Biochemist: The target is a DUF721 domain-containing protein from Luteibaculum oceani, and the binder is an 82-residue minibinder.

Target: MLFTLSIKRQNSEPLGAVIKRLLKAYRLNDKYYKVAIEEEWKQLMGPLITKHTESIYYKEGKLVIKLSSAVLRQELSFGKEKIMRSINKALGEPIIKTVELR

Starting binder: DEEEEEEEEEAEESSLKILHSAVKMLEKIDKKMKEVEKKLKKSKDEEEKKELKKQLEQLEEQREALEKFIAILIAYVNQFSQ

Predicted starting complex, target first:
């Protein structure tokens, strides 16, 4: 009848914090957040912008998005902070500190 | 060798997508539990309280199962990092 440590700590520690500590301990946090950011980017921007997204790179707070359209890159550069806030909100935490469009 | 590495990378990526979905689901369960707890605190109807307590118990069971699934998935994904 023993359960995980996360169940024992539900009243004193947020559940998401335990999972995030596990990801960091296994050195999976950047890989996990890259995939999570890709999924949220598709939801936020829609299929047209996603189709023009060549690559997404994430490491230690830095998000770099490579776009195949110079026009789109220029348009999105105006809203970099809004993009950052929207994705961080969807992930429930401010894991993105800077955004670079290339 | 190259095919095996590509298959592992696809499995890792697919598993991380499932993990992200599971984490979002866990957050929805936590949010729902907070809503039910708030209603339970305000309720003056004993039959409503009984139903709300039952809902909390069911949500706790769902959360526990999801936590176990997430732990297994993290351990599975970790094998690709070694």

Where do they meet?

Structural biologist: Two binder helices lie against a helical target surface, which has a hydrophobic patch around Leu15, Ile19 and Tyr32 and a charged edge including Lys31, Glu39 and Glu40. All structures and outcomes here are computed predictions, not measurements.

Biochemist: What does tryptophan in place of the binder's Glu12 do?

Structural biologist: The design ranks far worse. Glu12, on the first helix, forms a salt bridge with target Lys31, which a bulky neutral ring cannot supply. The variant has no reliable pose, so that explanation is an inference.

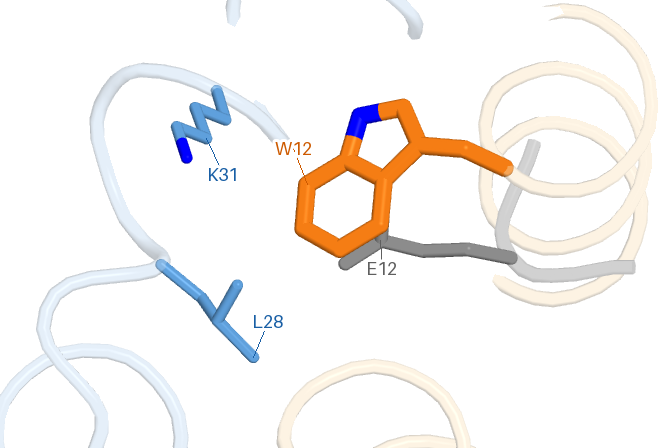
Tryptophan in place of Glu12 near target Leu28 and Lys31, with the old side chain gray, the new one orange and target residues blue. Each close-up shows one of several predicted models, with close polar atoms joined by dashes; the text follows the consensus of the predictions, so the two can differ.

Biochemist: And valine in place of Leu16?

Structural biologist: It ranks lower. Leucine rests against target Lys31, Tyr32 and Val35, while the shorter valine reaches only Val35. Binder Lys17 also loses its salt bridge to target Glu39, so leucine's reach may steady its neighbors.

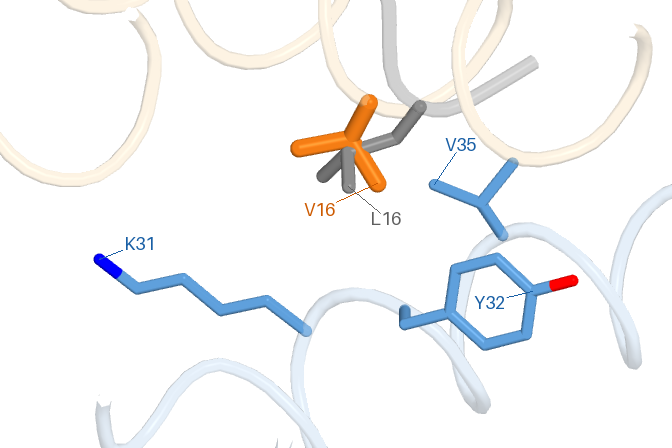
Valine in place of Leu16, with target Lys31, Tyr32 and Val35.

Biochemist: What about phenylalanine in place of Leu19, with serine in place of Glu67?

Structural biologist: The pair is computed to be unfavorable. Phenylalanine keeps target Tyr32 and adds Ile19 and Leu23, while serine, on the second helix, retains target Leu15. However, binder Ile74 loses target Leu23, so the ring may displace existing packing.

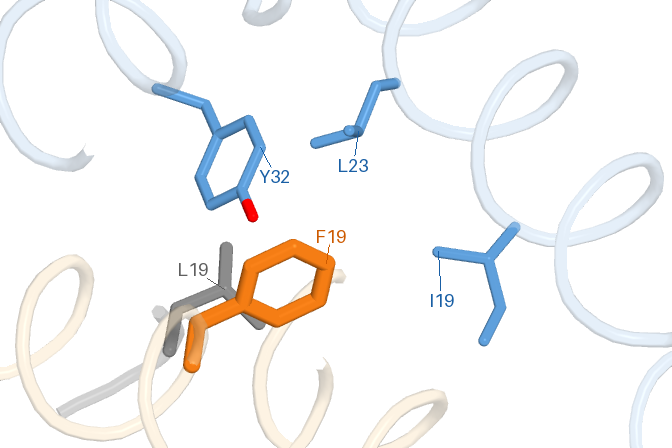
Phenylalanine in place of Leu19, with target Ile19, Leu23 and Tyr32.

Biochemist: Lysine in place of Glu67?

Structural biologist: The ranking is about the same. Both side chains lie against target Leu15, suggesting that this contact uses their carbon stems, whatever the charge.

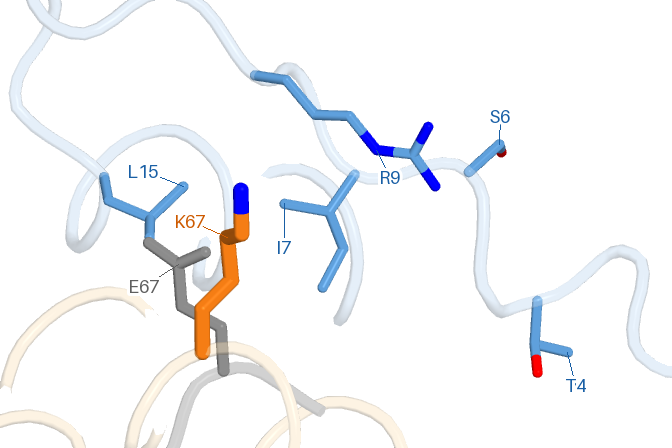
Lysine in place of Glu67, near target Ile7, Arg9 and Leu15.

Biochemist: Suppose that lysine comes with proline in place of Leu16 and glutamate in place of Leu26?

Structural biologist: That design ranks far lower, with no dependable pose. Proline probably disrupts the first helix, and glutamate puts a charge where leucine covers target Leu15. Their effects cannot be separated.

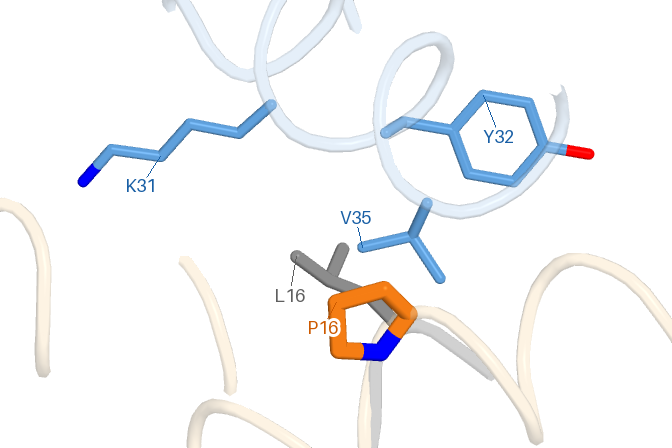
Proline in place of Leu16, overlaid on the earlier pose beside target Lys31, Tyr32 and Val35.

Biochemist: How about valine in place of Leu19, methionine in place of His20 and tyrosine in place of Ile74?

Structural biologist: Together they are computed to be strongly unfavorable, and the binder's placement is uncertain. Methionine cannot reproduce histidine's hydrogen bonds to target Tyr32 and Glu40. Valine may also fall short of that tyrosine, and the new ring may crowd target Leu22, Leu23 and Tyr26.

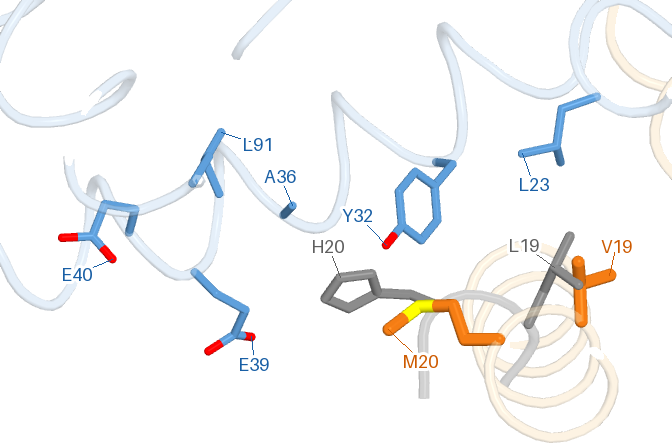
Methionine in place of His20 and valine in place of Leu19, with target Tyr32 and Glu40.

Biochemist: And aspartate in place of each of Glu12, Leu16 and Glu67?

Structural biologist: This ranks far worse and yields no trustworthy pose. A short, charged side chain seems ill suited to the leucine's seat on target Tyr32 and Val35, though three aspartates could also weaken the helices.

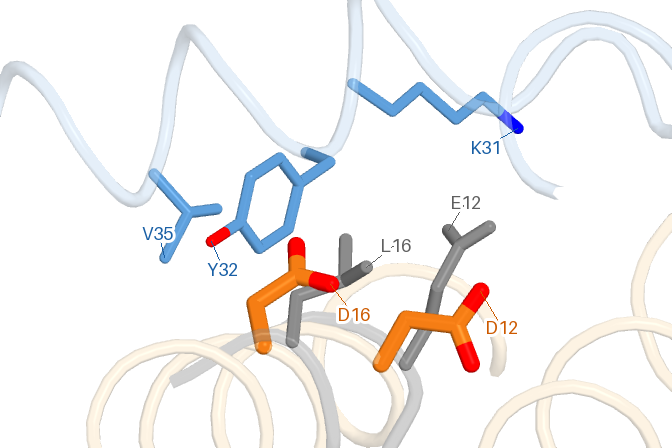
Aspartate in place of Leu16 and Glu12, overlaid on the earlier pose beside target Lys31, Tyr32 and Val35.

Biochemist: Lysine in place of Ser14, alanine in place of Gln58 and aspartate in place of Glu64?

Structural biologist: The result is essentially neutral. None of these positions touches the target consistently, before or after. Binder Lys17 loses its salt bridge to target Glu39, apparently at little cost.

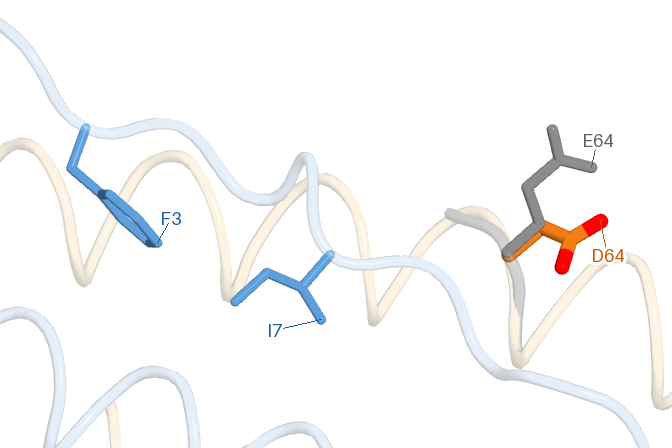
Aspartate in place of Glu64, with target Phe3 and Ile7.

Biochemist: What of arginine in place of both Glu12 and Glu67, plus leucine in place of Glu13?

Structural biologist: The design ranks worse. Arg12 sets a positive charge beside target Lys31, plausibly turning attraction into repulsion. Leu13 removes a like-charge pairing with target Glu38 but only grazes Val35, and Arg67 lets go of target Leu15.

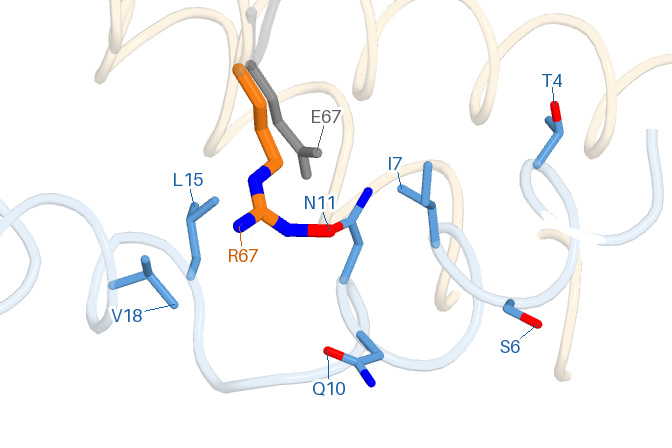
Arginine in place of Glu67, near target Ile7, Gln10 and Leu15.

Biochemist: Alanine in place of Val77?

Structural biologist: Its rank hardly moves. Alanine only brushes target Leu28, where valine sits snugly, so this second-helix contact seems to contribute little.

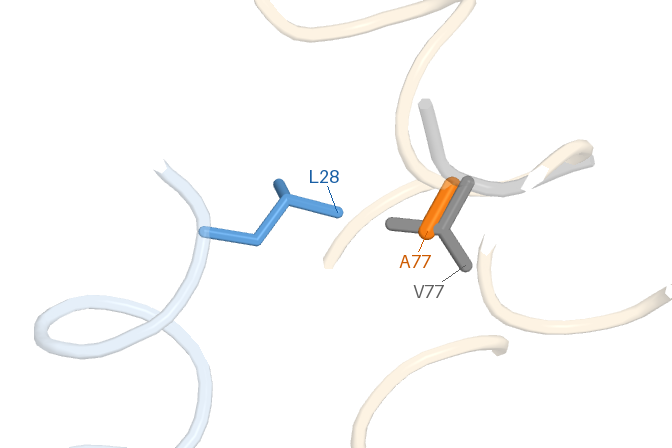
Alanine in place of Val77, with target Leu28.

Biochemist: And leucine in place of Lys24?

Structural biologist: It ranks about level. The salt bridge to target Glu40 gives way to faint contact with Glu40 and Ala90. A new bridge between binder Glu27 and target Lys20 may compensate.

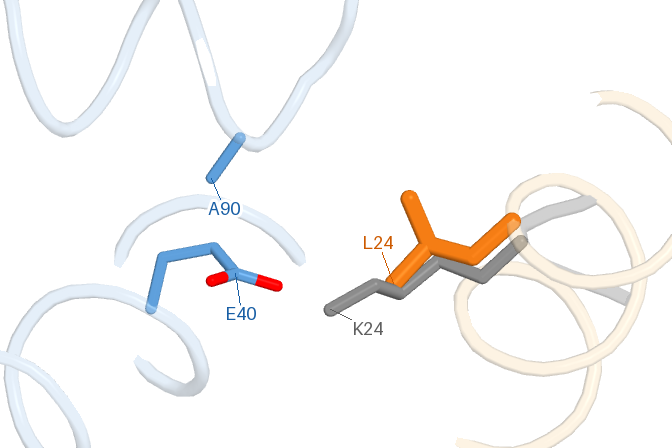
Leucine in place of Lys24, with target Glu40 and Ala90.

Biochemist: What about glutamate in place of Asp30, with lysine in place of Glu67?

Structural biologist: This ranks better and replaces the starting design as the current lead. Glu30, on the first helix, skims target Gly16 as well as Leu15, while Lys67 makes no steady contact. Lysine alone is neutral, which points to glutamate or the combination. Such light contacts explain little, though glutamate generally suits helices better than aspartate.

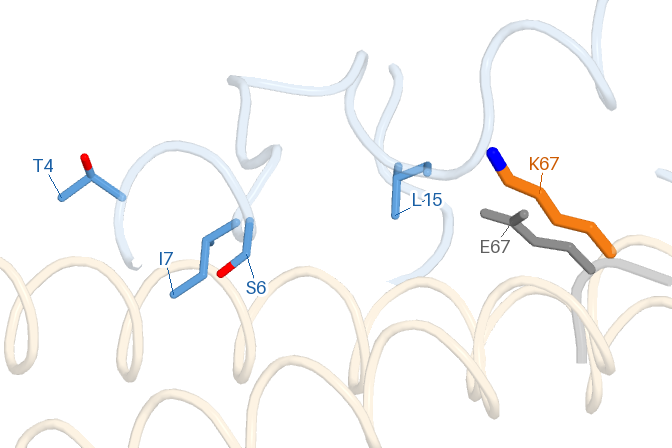
Lysine in place of Glu67, near target Ser6, Ile7 and Leu15.

Biochemist: On that lead, leucine in place of Val23?

Structural biologist: The change is computed to be favorable and is kept. Valine only grazes target Ile19, Lys20 and Tyr32, whereas leucine settles against Ile19 and Tyr32. Binder Leu19 also gains target Leu23. The extra carbon probably fills a hydrophobic gap.

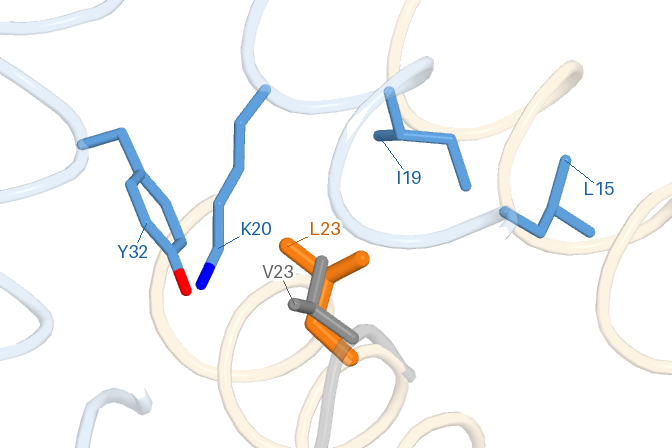
Leucine in place of Val23, with target Ile19, Lys20 and Tyr32.

Biochemist: Aspartate in place of Glu57, methionine in place of Ile70 and valine in place of Ile74?

Structural biologist: They rank about even with the current lead, which stays. Methionine adds target Leu15 to Ile19, valine adds target Leu22 to Leu23 and Tyr26, and position 57 remains off the interface. Touching more residues need not mean a better fit.

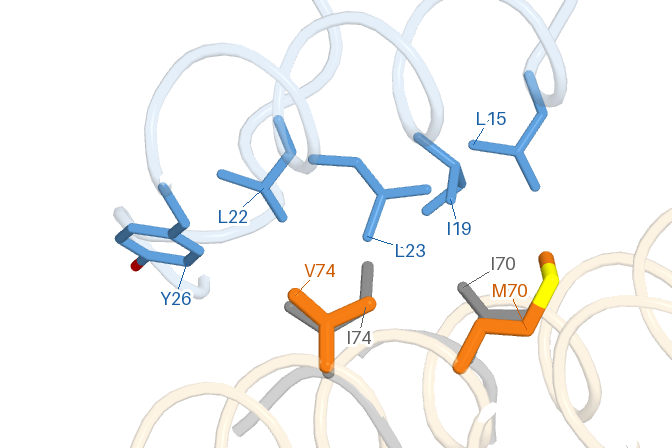
Valine in place of Ile74 and methionine in place of Ile70, with target Leu15, Ile19, Leu22 and Tyr26.

Biochemist: How about tryptophan in place of Glu30, aspartate in place of Glu37 and leucine in place of Arg63?

Structural biologist: The design ranks higher, and all three carry forward. Glu30 lies by target Pro14 and Leu15, whereas tryptophan spreads across Leu15 and the target's loop residues Leu5, Ser6 and Ile7. Asp37 gains target Ile7, and position 63 trades a light touch on target Leu15 for one on Leu5. The pose shifts, with binder Lys67 meeting target Phe3 and hydrogen bonding to the Leu5 backbone, while binder Ile70 leaves target Ile19. Engaging the loop probably helps, but no single change can take the credit.

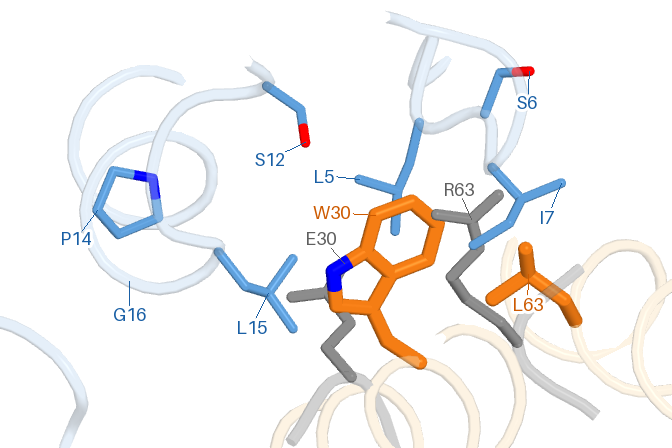
Tryptophan in place of Glu30 and leucine in place of Arg63, with target Leu5, Ser6, Ile7 and Leu15.

Biochemist: Phenylalanine in place of Leu16, with methionine in place of Ile70?

Structural biologist: That combination is computed to be unfavorable. Phenylalanine adds target Leu28 to leucine's contacts, and methionine reaches target Ile19. But the pose moves, taking binder Trp30 off target Leu5 and Ser6, and binder Lys67 off target Phe3. Those losses may outweigh the gains.

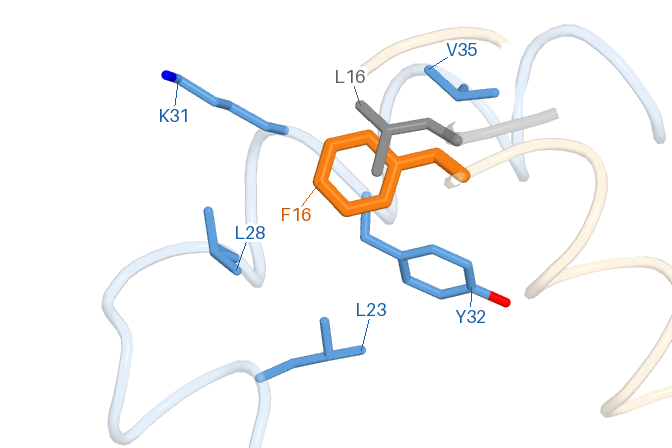
Phenylalanine in place of Leu16, with target Leu28, Lys31, Tyr32 and Val35.

Biochemist: Glutamate in place of Lys53?

Structural biologist: It ranks worse. Neither residue at this second-helix position steadily touches the target, so the contacts do not explain it.

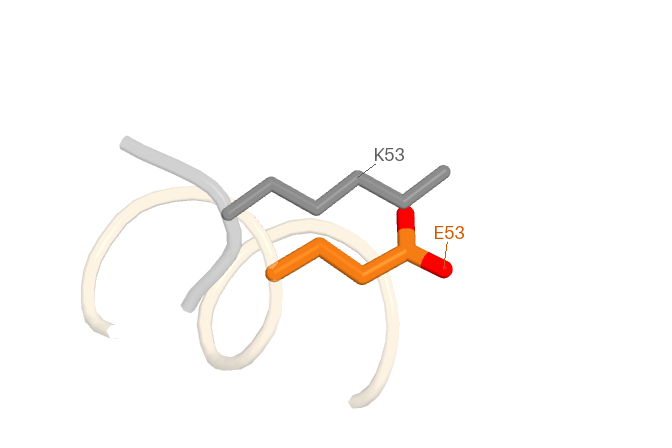
Glutamate in place of Lys53, with no target residue close enough to draw.

Biochemist: What does tyrosine in place of Glu27 do?

Structural biologist: It leaves the rank much the same and is not kept. The ring retains target Leu15, adds Gly16, Ile19, Leu91 and Gly92, and hydrogen bonds to the Leu91 backbone. Why that brings no gain is unclear.

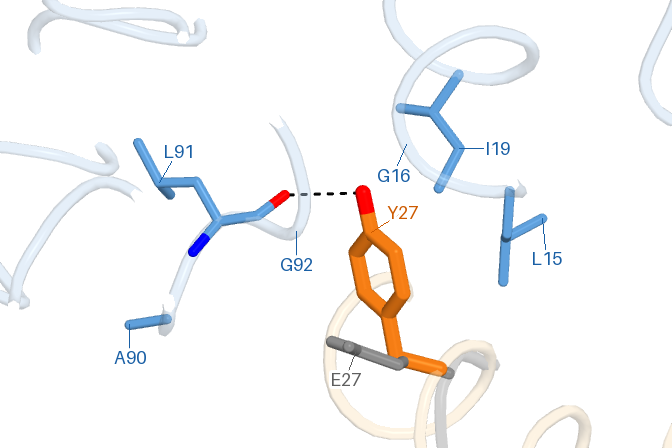
Tyrosine in place of Glu27, with target Leu15, Ile19 and Leu91.

Biochemist: And glutamate in place of Lys53 together with valine in place of Ile74?

Structural biologist: This ranks far lower than the current lead. Valine holds target Tyr26 but loses Leu22. Binder Trp30 slips off target Leu5 and Ser6, and binder Asp37 swaps target Ile7 for a salt bridge to Arg9. Valine seems to deepen the cost of Glu53, although it is tolerated in the earlier design with Met70, so context probably matters.

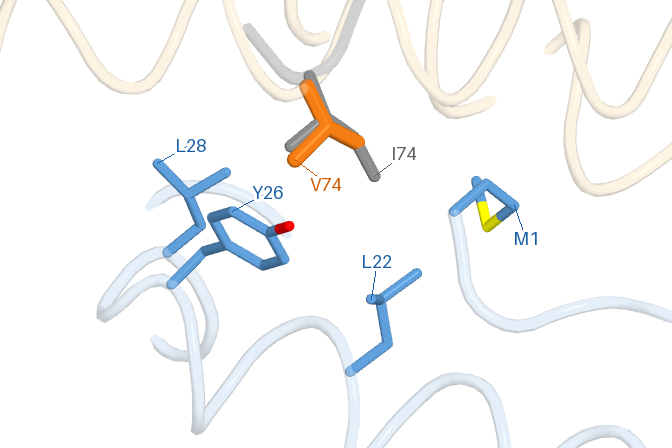
Valine in place of Ile74, with target Leu22, Tyr26 and Leu28.

Biochemist: Which design is best overall?

Structural biologist: The one carrying Leu23, Trp30, Asp37, Leu63 and Lys67. It ranks far better than the start, and its interface is predicted with confidence.

Its sequence: DEEEEEEEEEAEESSLKILHSALKMLEKIWKKMKEVDKKLKKSKDEEEKKELKKQLEQLEEQLEALKKFIAILIAYVNQFSQ

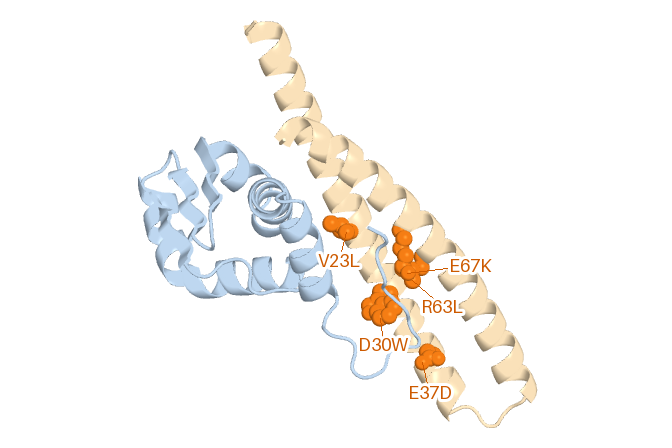
The final complex, with the target pale blue, the binder pale orange and side chains that differ from the start as orange spheres.

Biochemist: So what does this target want from a binder?

Structural biologist: The predictions favor leucines at binder positions 16, 19 and 23, gathered around target Tyr32, with Ile74 against target Leu22 and Tyr26. They support keeping an acidic Glu12 opposite target Lys31 and a hydrogen-bonding His20 by target Tyr32 and Glu40. They also favor covering the target loop from Phe3 to Ile7 with a broad aromatic Trp30, accompanied by Asp37, Leu63 and Lys67. Binder positions 24, 27 and 77 tolerate the substitutions tried.

The predictions argue against tryptophan at 12, valine at 16 and glutamate at 53. Less directly, they disfavor proline or charge in the hydrophobic patch, and larger rings at 16 or 19 that add local contacts while packing is lost elsewhere.